# Designing a minibinder for a bacterial DUF1722 domain-containing protein: what each part of the interface responds to

The residue I'd look at first on this target is a tyrosine, sitting on a helical face otherwise crowded with lysines. It offers an aromatic ring and a hydroxyl where most of its neighbors offer positive charge. The target is a DUF1722 domain-containing protein from bacteria, and the binder is an 80-residue minibinder made of short helices.

Target sequence: MNDNKKISQKLWAQNKYLVLSKSQKIYKDIRALLKKEDIAPDEVQLLIDQAIKLEENPKEVINSLQHIWGYFKNCAEKNAKEKFLNMIELYKYGKINKKEILIYLLTLLKKYPNKYLEDSNIFKEEEN
Starting binder sequence: NLVADIAYELFPDPFFIDAALEFLEFQRKARAAGDTRSEEELFQALLKEFDKDDQERIIQSFKERPKEFEIIRALYEQYQ

Folding the sequences together gives this model.
Amino acid sequence: MNDNKKISQKLWAQNKYLVLSKSQKIYKDIRALLKKEDIAPDEVQLLIDQAIKLEENPKEVINSLQHIWGYFKNCAEKNAKEKFLNMIELYKYGKINKKEILIYLLTLLKKYPNKYLEDSNIFKEEEN
Amino acid sequence: NLVADIAYELFPDPFFIDAALEFLEFQRKARAAGDTRSEEELFQALLKEFDKDDQERIIQSFKERPKEFEIIRALYEQYQ
Repeated sequence: MNDNKKISQKLWAQNKYLVLSKSQKIYKDIRALLKKEDIAPDEVQLLIDQAIKLEENPKEVINSLQHIWGYFKNCAEKNAKEKFLNMIELYKYGKINKKEILIYLLTLLKKYPNKYLEDSNIFKEEEN
Repeated sequence: NLVADIAYELFPDPFFIDAALEFLEFQRKARAAGDTRSEEELFQALLKEFDKDDQERIIQSFKERPKEFEIIRALYEQYQ
């Protein structure tokens, strides 16, 4: 695997849940792009930037957050699942924002570490 | 997508649901193009489109949810 492909795959791993929270279409477009042998990291970054600029769509956010929940579904206590699902409902009805759910997921990530998920930009306090 | 919306209400596991629907669509397109590979061979071909972390999660999810996959398949075929 050449250096450009390795860099592009790492860039994708860091951003796939952020992108998924914005657009399932762009998420799939980037996966298709990464099948190319001669992929440049700038091509991946361009699509990531396009996704980041999209307005928040609650259905896409919920989908991405539930994908992240999947990392905890087999290790978390029953109360954690009930709390997560309740927060998703509150978010659906505008009672809490997505940051509150991400903070909760970070508490789970501290208790059940996962290096791949720890590096995901969806958790960063940047322009999300 | 109506099938995804129905499945999400039946099983709150969007990662599995999205993977299952993507596999069913991949298989449908392959069969329409004359691909005669087994379902297992097509599943392995689809997995190569995902990064390593997702491949591991997809494999485990399908092992855990064979009955749910058949429900999703029935829904997918009904609404085609």

Please keep in mind that the structures and the verdicts on binding here are all computed estimates of interface quality; nothing has been tested at the bench.

The tyrosine is the target's Tyr71. Around it lie His67, Lys73 and Tyr116, with Lys16, Arg31 and Lys35 further out. The starting binder answers with many acids, plus Phe15, Phe50 and Arg57. It is the current lead until a variant replaces it, and every variant is compared with the lead of the moment.

## The basic flank and the arginine on helix 4

The first variant carries E49R and F50V. In the lead, Glu49 on helix 3 packs against the target's Lys35 and forms a salt bridge with it, while Phe50, in the next loop, packs on the target's Arg31. I'd call E49R plus F50V a clear loser for binding the target, as far as the predictions go: it ranks far worse, and the lead stays. The model finds no reliable placement for either new side chain. Arginine would put positive charge beside Lys35, which probably hurts, but the pair can't tell us how much valine contributes.

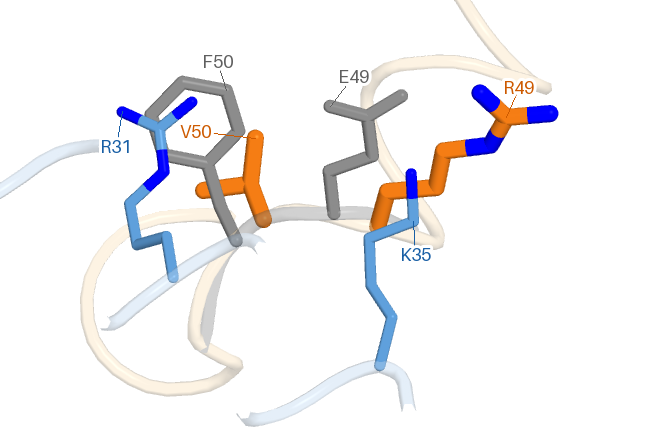
E49R and F50V laid onto the earlier design's pose, with the target's Arg31 and Lys35; the old side chains are gray, the new ones orange and the target's residues blue. In every panel, a dashed line is a polar contact in that particular model; the text follows the consensus of the predictions, so the two can differ.

Next come E49D and R57A. Glu49 has the Lys35 contacts just described. Arg57, on helix 4, hydrogen-bonds to the target's Tyr17 and Tyr71 and to the backbone of His67, and packs on Tyr71. Introducing E49D and R57A into the binder is predicted to lower its affinity for the target by a large margin, so neither is kept. Again the pose is unreliable. Aspartate keeps the charge on a shorter side chain, whereas alanine can't make any of arginine's side-chain hydrogen bonds, so I'd suspect R57A more, without proof from this pair.

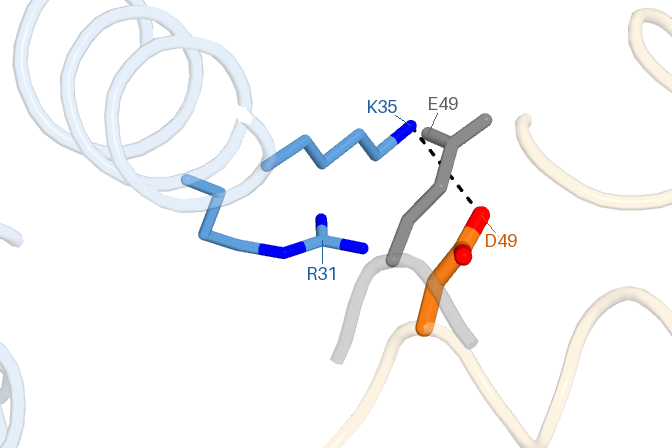
E49D, shown with the target's Arg31 and Lys35.

The third variant has D51I and E64L. Asp51, in the loop before helix 4, forms a salt bridge with the target's Lys16 and a hydrogen bond with Tyr116. Glu64, at the far end of helix 4, forms a salt bridge with Lys73. In the event of D51I and E64L together, affinity for the target will probably decrease sharply, according to the model, and the lead is unchanged. No trustworthy contacts remain to read. Both mutations swap an acid facing a lysine for a greasy side chain that can't pair with the charge, which is a plausible reason for the drop.

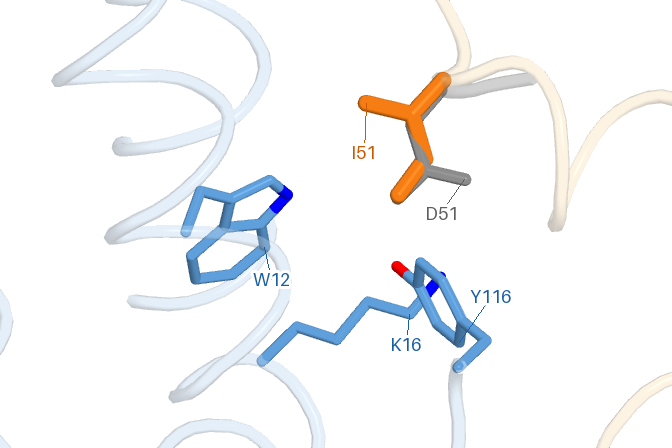
D51I laid onto the earlier design's pose, with the target's Trp12, Lys16 and Tyr116.

Then F15N and R57N. Phe15, on helix 2, packs on the target's His67; Arg57 has the hydrogen bonds and Tyr71 packing described above. Swap in F15N and R57N and the binder ends up, by prediction, a far weaker binder, so the lead keeps both original residues. The model can't place the variant with confidence. Asparagine is polar but short and uncharged, so it likely replaces neither the phenylalanine's ring nor the arginine's reach. The two losses can't be separated here.

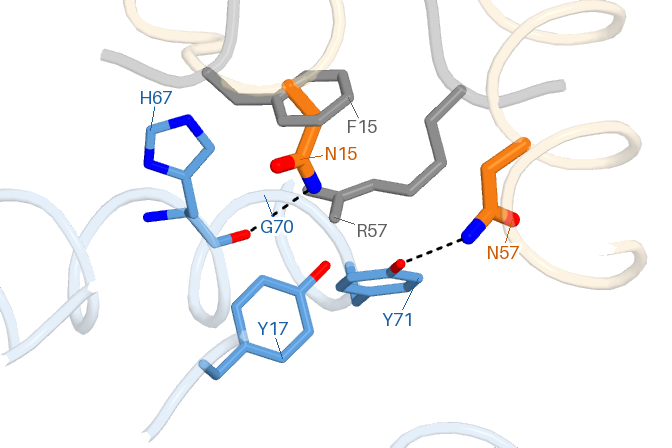
R57N and F15N, with the target's Tyr17, His67, Gly70 and Tyr71.

F50D is a single mutation. Phe50 packs on the target's Arg31, and aspartate would put a negative charge there instead. I'd call F50D a loser for binding the target in the computed ranking: plainly worse, though not a collapse, and it isn't carried forward. The surprise is that Asp50 does form a salt bridge with Arg31, Glu22 gains one with Lys35, and Pro14 now packs on His67. The contact list alone doesn't explain the drop. My inference is that the bulk of the aromatic ring against Arg31 is worth more here than one more acid.

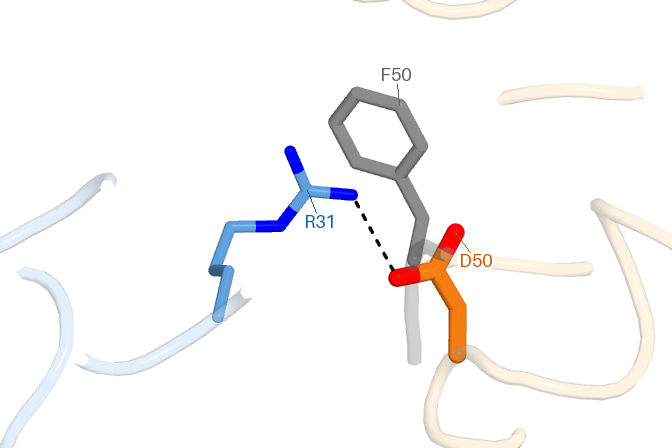
F50D, with the target's Arg31.

## Around Tyr71 and Lys73

The next variant pairs D53H with R65Y. Asp53, on helix 4, forms a salt bridge with the target's Lys16, hydrogen-bonds to Tyr71 and packs on Tyr71 and Tyr116. Arg65, in the loop after that helix, sits close to Lys73 with the same charge. Introducing D53H and R65Y into the binder raises its predicted affinity for the target by a large margin, and both mutations are carried forward in the new lead.

His53 gives up the Lys16 salt bridge but keeps its contacts with both tyrosines. Tyr65 hydrogen-bonds to Lys73 and packs on it, and Asp13 now packs there too, while Asp51 loses its hydrogen bond to Tyr116. Removing the like-charge clash at Lys73 is probably part of the gain, but the two mutations arrive together and the credit can't be divided.

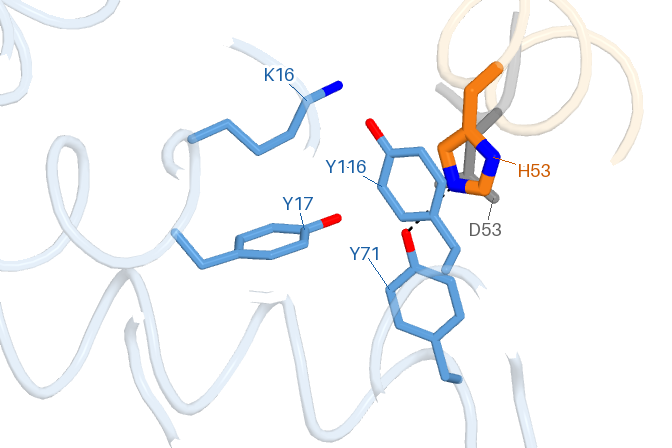
D53H, with the target's Lys16, Tyr17, Tyr71 and Tyr116.

R57Y now changes Arg57 on its own. The old residue still hydrogen-bonds to Tyr17, Tyr71 and the backbone of His67, and packs on Tyr71. In the event of R57Y, predicted affinity for the target will probably decrease a great deal, and Arg57 stays. The pose can't be trusted, so there are no new contacts to lean on. Tyrosine brings a ring and a hydroxyl but not arginine's charge or its capacity for several hydrogen bonds at once, which may be what this spot needs.

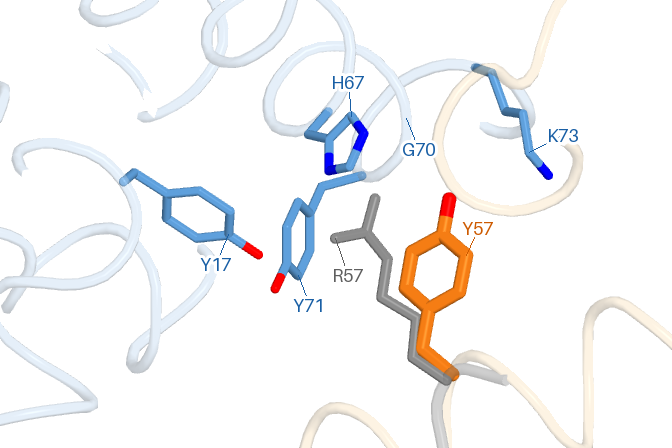
R57Y laid onto the earlier design's pose, with the target's Tyr17, His67, Gly70, Tyr71 and Lys73.

P12T and R57E come as a pair. Pro12, in the loop before helix 2, only grazes the target's Lys81; Arg57 has the role just described. Swap in P12T and R57E and the binder ends up a much weaker binder in the model's estimate, so the lead is kept. Thr12 touches Lys81 as lightly as proline did. Glu57 holds no lasting contact, and contacts further along go too: Asp13 and Tyr65 stop packing on Lys73, and Glu64 loses a hydrogen bond to Asn74. Asp51 regains its bond to Tyr116. Reversing the charge at position 57 is the likelier culprit, since position 12 looks unchanged.

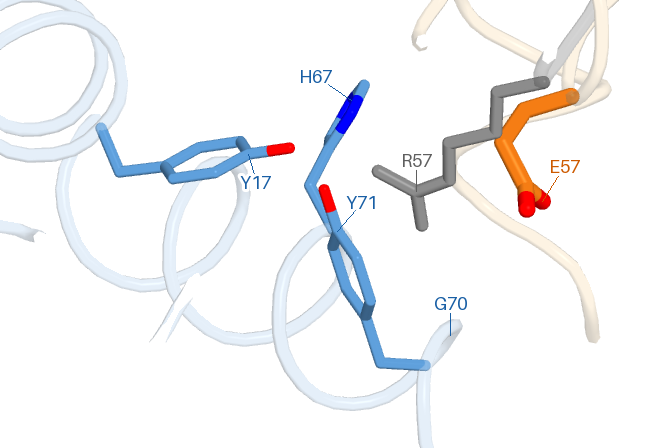
R57E, with the target's Tyr17, His67, Gly70 and Tyr71.

## The Asn63 edge and the binder's outer residues

P14Y sits at the start of helix 2, where Pro14 packs on the target's Gln66. I'd call P14Y a winner for binding the target, on the predictions: it ranks better than the lead and takes its place, joining D53H and R65Y. Tyr14 packs on both Asn63 and Gln66. Nearby, Tyr8 gains a hydrogen bond to Asn63 and Asp54 gains one to Tyr27. The larger side chain probably covers more of this polar edge than proline could.

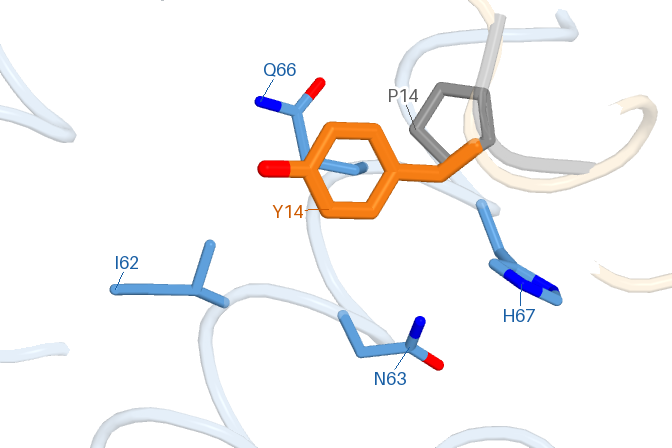
P14Y, with the target's Ile62, Asn63, Gln66 and His67.

N1S changes the first residue of the chain, which has no lasting contact with the target. Introducing N1S into the binder keeps its predicted affinity for the target about where it was, and the lead stands. Ser1 makes no contact either, so one small polar residue replaces another away from the interface.

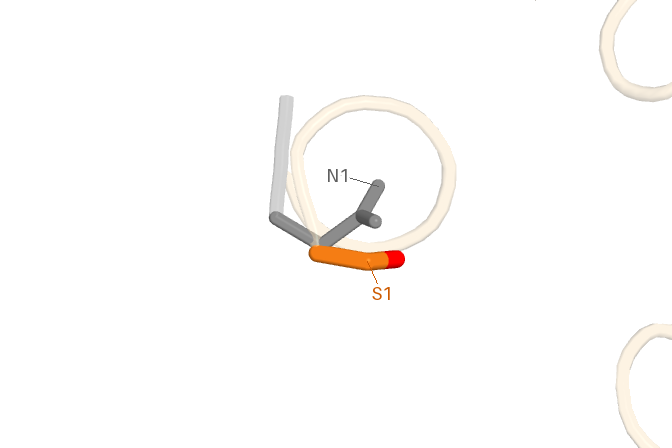
N1S, with no target residue close enough to be drawn.

Q27M, on helix 2, and Y76F, on helix 5, also change residues that don't engage the target. In the event of Q27M and Y76F, affinity for the target will probably stay put, by the model's reckoning, and neither is kept. The new side chains make no contact. Asp54 loses its hydrogen bond to Tyr27, apparently at little cost.

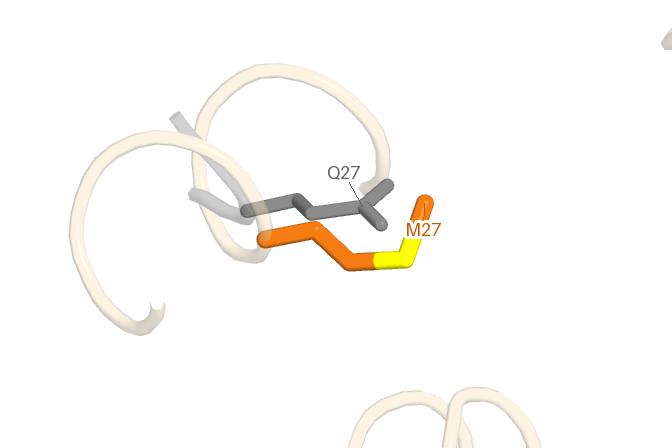
Q27M, with no target residue close enough to be drawn.

N1S returns, this time with R28K on helix 2. Arg28, like Asn1, is clear of the target. Swap in N1S and R28K and the binder ends up, in the predictions, binding much like the current lead, which is retained. Lysine preserves the positive charge and also touches nothing. The Asp54 bond to Tyr27 is missing again.

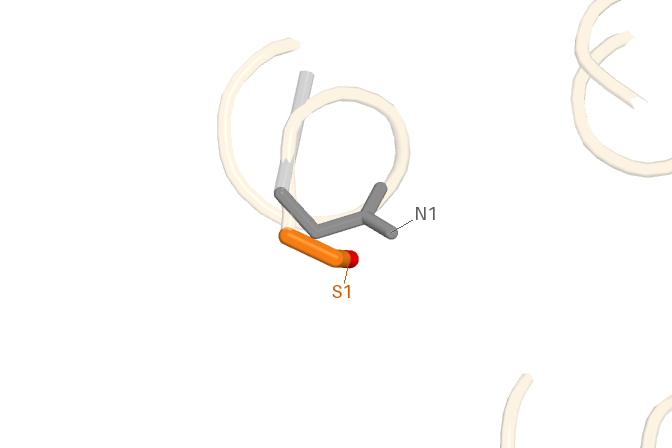
N1S in the variant that also carries R28K, with no target residue close enough to be drawn.

I17V trims Ile17 on helix 2, another residue without a lasting target contact. I'd call I17V neutral for binding the target, as predicted, and the lead doesn't change. Valine is only slightly smaller and equally greasy, and it too stays off the target. Asp54 once more lacks its bond to Tyr27.

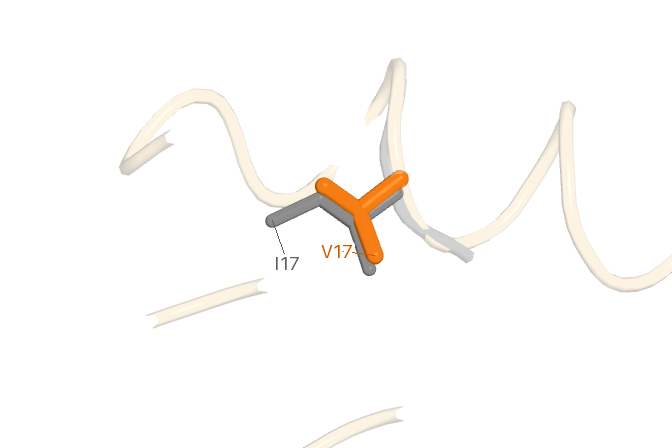
I17V, with no target residue close enough to be drawn.

## Asp13, Asp18 and the start of helix 2

D13P falls in the loop leading into helix 2. Asp13 packs on the target's Lys73 and forms a salt bridge with it. Introducing D13P into the binder lowers its predicted affinity for the target severely, so Asp13 remains. Pro13 has no lasting contact with the target, and Arg57 loses its hydrogen bond to Tyr71. Proline has no charge to offer Lys73, which is the simplest explanation.

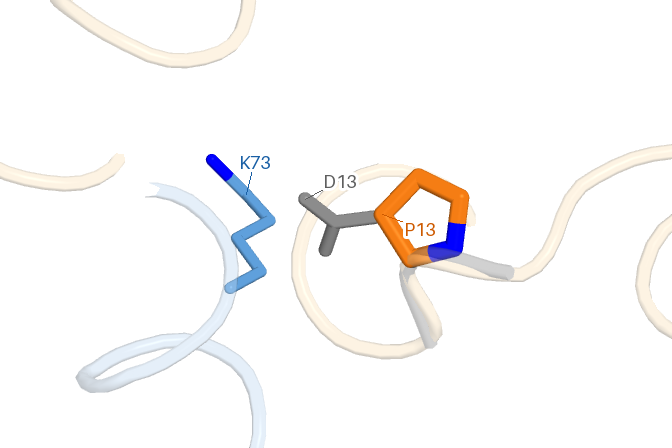
D13P, with the target's Lys73.

R28K is back, now alongside K52G at the start of helix 4. Neither Arg28 nor Lys52 touches the target. In the event of R28K and K52G, affinity for the target will probably hold steady, on the model's estimate, and the lead is unchanged. Neither replacement reaches the target, which fits the flat result.

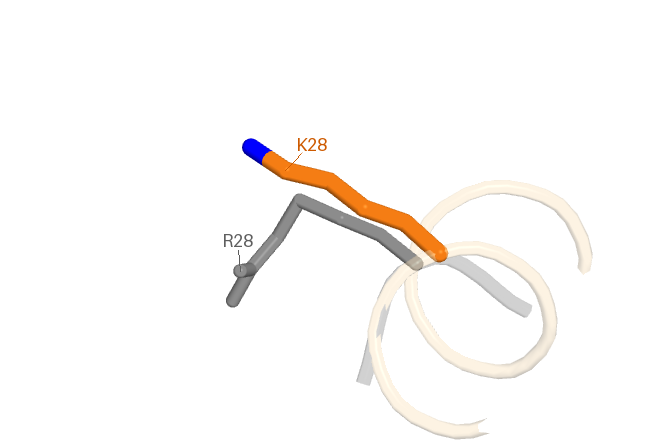
R28K, with no target residue close enough to be drawn.

The next pair is D13L and D18F. Asp13 serves Lys73 as before; Asp18, on helix 2, hydrogen-bonds to the target's Asn63 and His67 and packs on His67. Swap in D13L and D18F and the binder ends up a far weaker binder, as modelled, so both aspartates stay. No dependable pose emerges. Two acids become greasy side chains that can't replace the salt bridge or the hydrogen bonds, though the pair doesn't show which loss matters more.

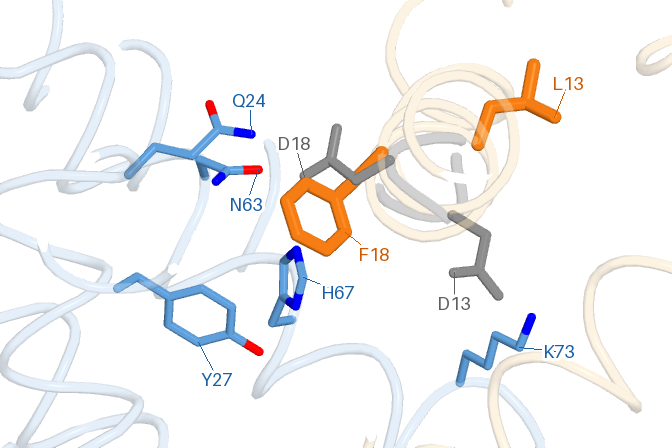
D18F and D13L, with the target's Gln24, Tyr27, Asn63, His67 and Lys73.

N1S and Q27M now appear together, both at positions that make no lasting contact with the target. I'd call N1S plus Q27M neutral for binding the target in the computed ranking, and the lead is kept. Ser1 and Met27 remain clear of the target, so there is little at the interface for them to alter.

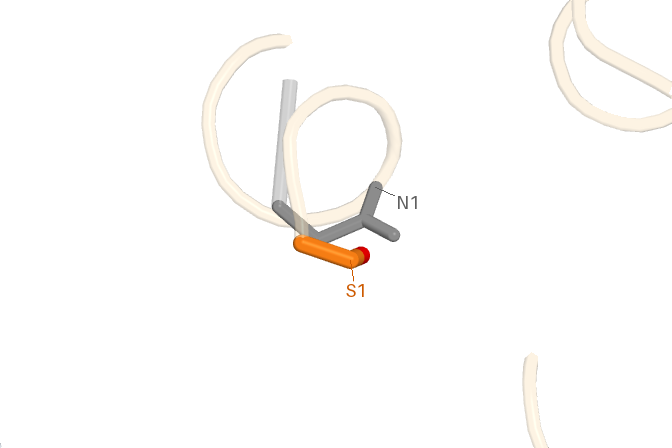
N1S in the variant that also carries Q27M, with no target residue close enough to be drawn.

Y14H revisits the start of helix 2, where Tyr14 packs on the target's Asn63 and Gln66. Introducing Y14H into the binder keeps its predicted affinity for the target about the same, so tyrosine stays in the lead. His14 hydrogen-bonds to Asn63 and still packs on Gln66. Both are polar aromatic residues, which may be why one stands in for the other.

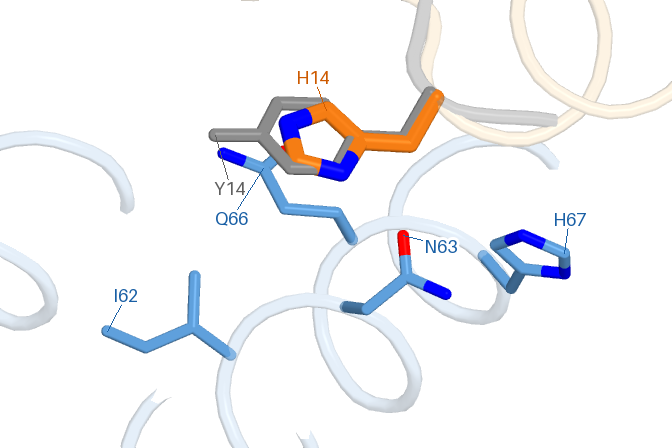
Y14H, with the target's Ile62, Asn63, Gln66 and His67.

D18G and H53Q are the next pair. Asp18 has its bonds to Asn63 and His67, and His53 hydrogen-bonds to Tyr71 while packing on Tyr71 and Tyr116. In the event of D18G and H53Q, affinity for the target will probably decrease heavily, the model suggests, and neither is carried forward.

Gly18 merely brushes Gln24, and Gln53 keeps only its packing on Tyr116. Tyr8 and Tyr14 now pack on Lys59, and Pro12 hydrogen-bonds to Gln66 through its own backbone. Against that, Tyr8 loses Asn63, Asp13 stops packing on Lys73, and Arg57 loses the backbone of His67. Glycine has no side chain to replace aspartate's bonds, a likely cause, but H53Q may share the blame.

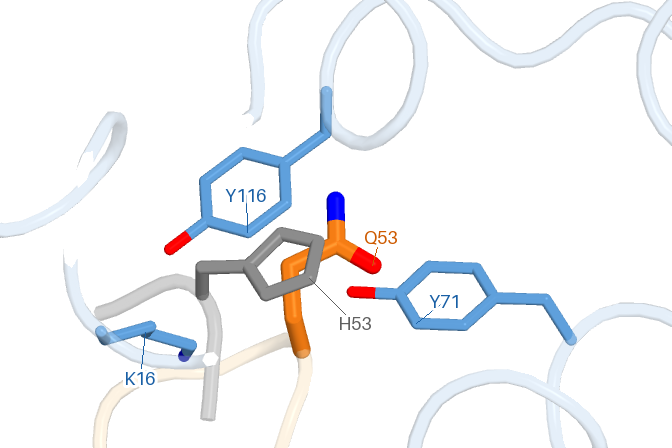
H53Q, with the target's Lys16, Tyr71 and Tyr116.

## The whole interface

The best design overall is the starting binder with D53H, R65Y and P14Y, and it is predicted to bind far better than the start.

Final binder sequence: NLVADIAYELFPDYFFIDAALEFLEFQRKARAAGDTRSEEELFQALLKEFDKHDQERIIQSFKEYPKEFEIIRALYEQYQ

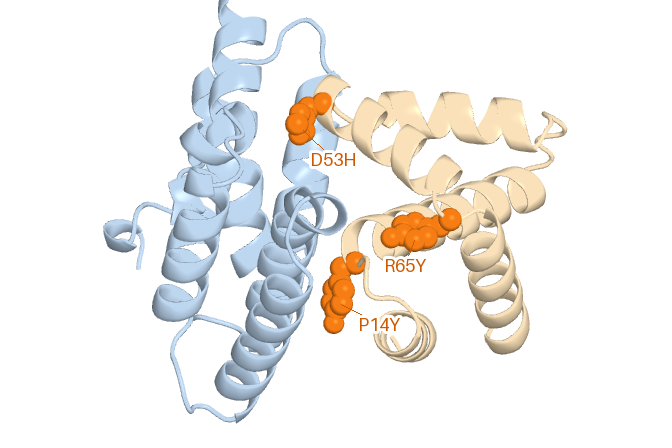
The whole final complex, with the target in pale blue, the binder in pale orange and the side chains that differ from the start as orange spheres.

## What this target wants from a binder

The predictions favor an arginine at position 57, bonded to Tyr17, Tyr71 and the backbone of His67. Alanine, asparagine, tyrosine and glutamate all go with large predicted losses there, and tyrosine does so alone.

They also favor acids facing the target's basic residues. Asp13 opposite Lys73 has the clearest support, since proline alone is costly there. Asp18, Glu49, Asp51 and Glu64 look worth keeping, but each was changed only alongside another mutation. Glu22 and Asp54 fit the same pattern and were never tested.

Acid isn't the answer everywhere, though. Position 50 favors phenylalanine against Arg31, even over an aspartate that forms a salt bridge. Phe15 on His67 may matter similarly, with the doubt that it was changed only together with Arg57. Position 14 suits a polar aromatic residue, tyrosine or histidine, beside Asn63 and Gln66. Histidine at 53, near Tyr71 and Tyr116, and tyrosine at 65, near Lys73, are favored as a pair.

What to avoid is positive charge aimed at the lysines, greasy replacements for the paired acids, and anything that displaces Arg57. Positions 1, 17, 27, 28, 52 and 76 tolerate the mild changes tried here, so they are better used for other needs than for seeking affinity.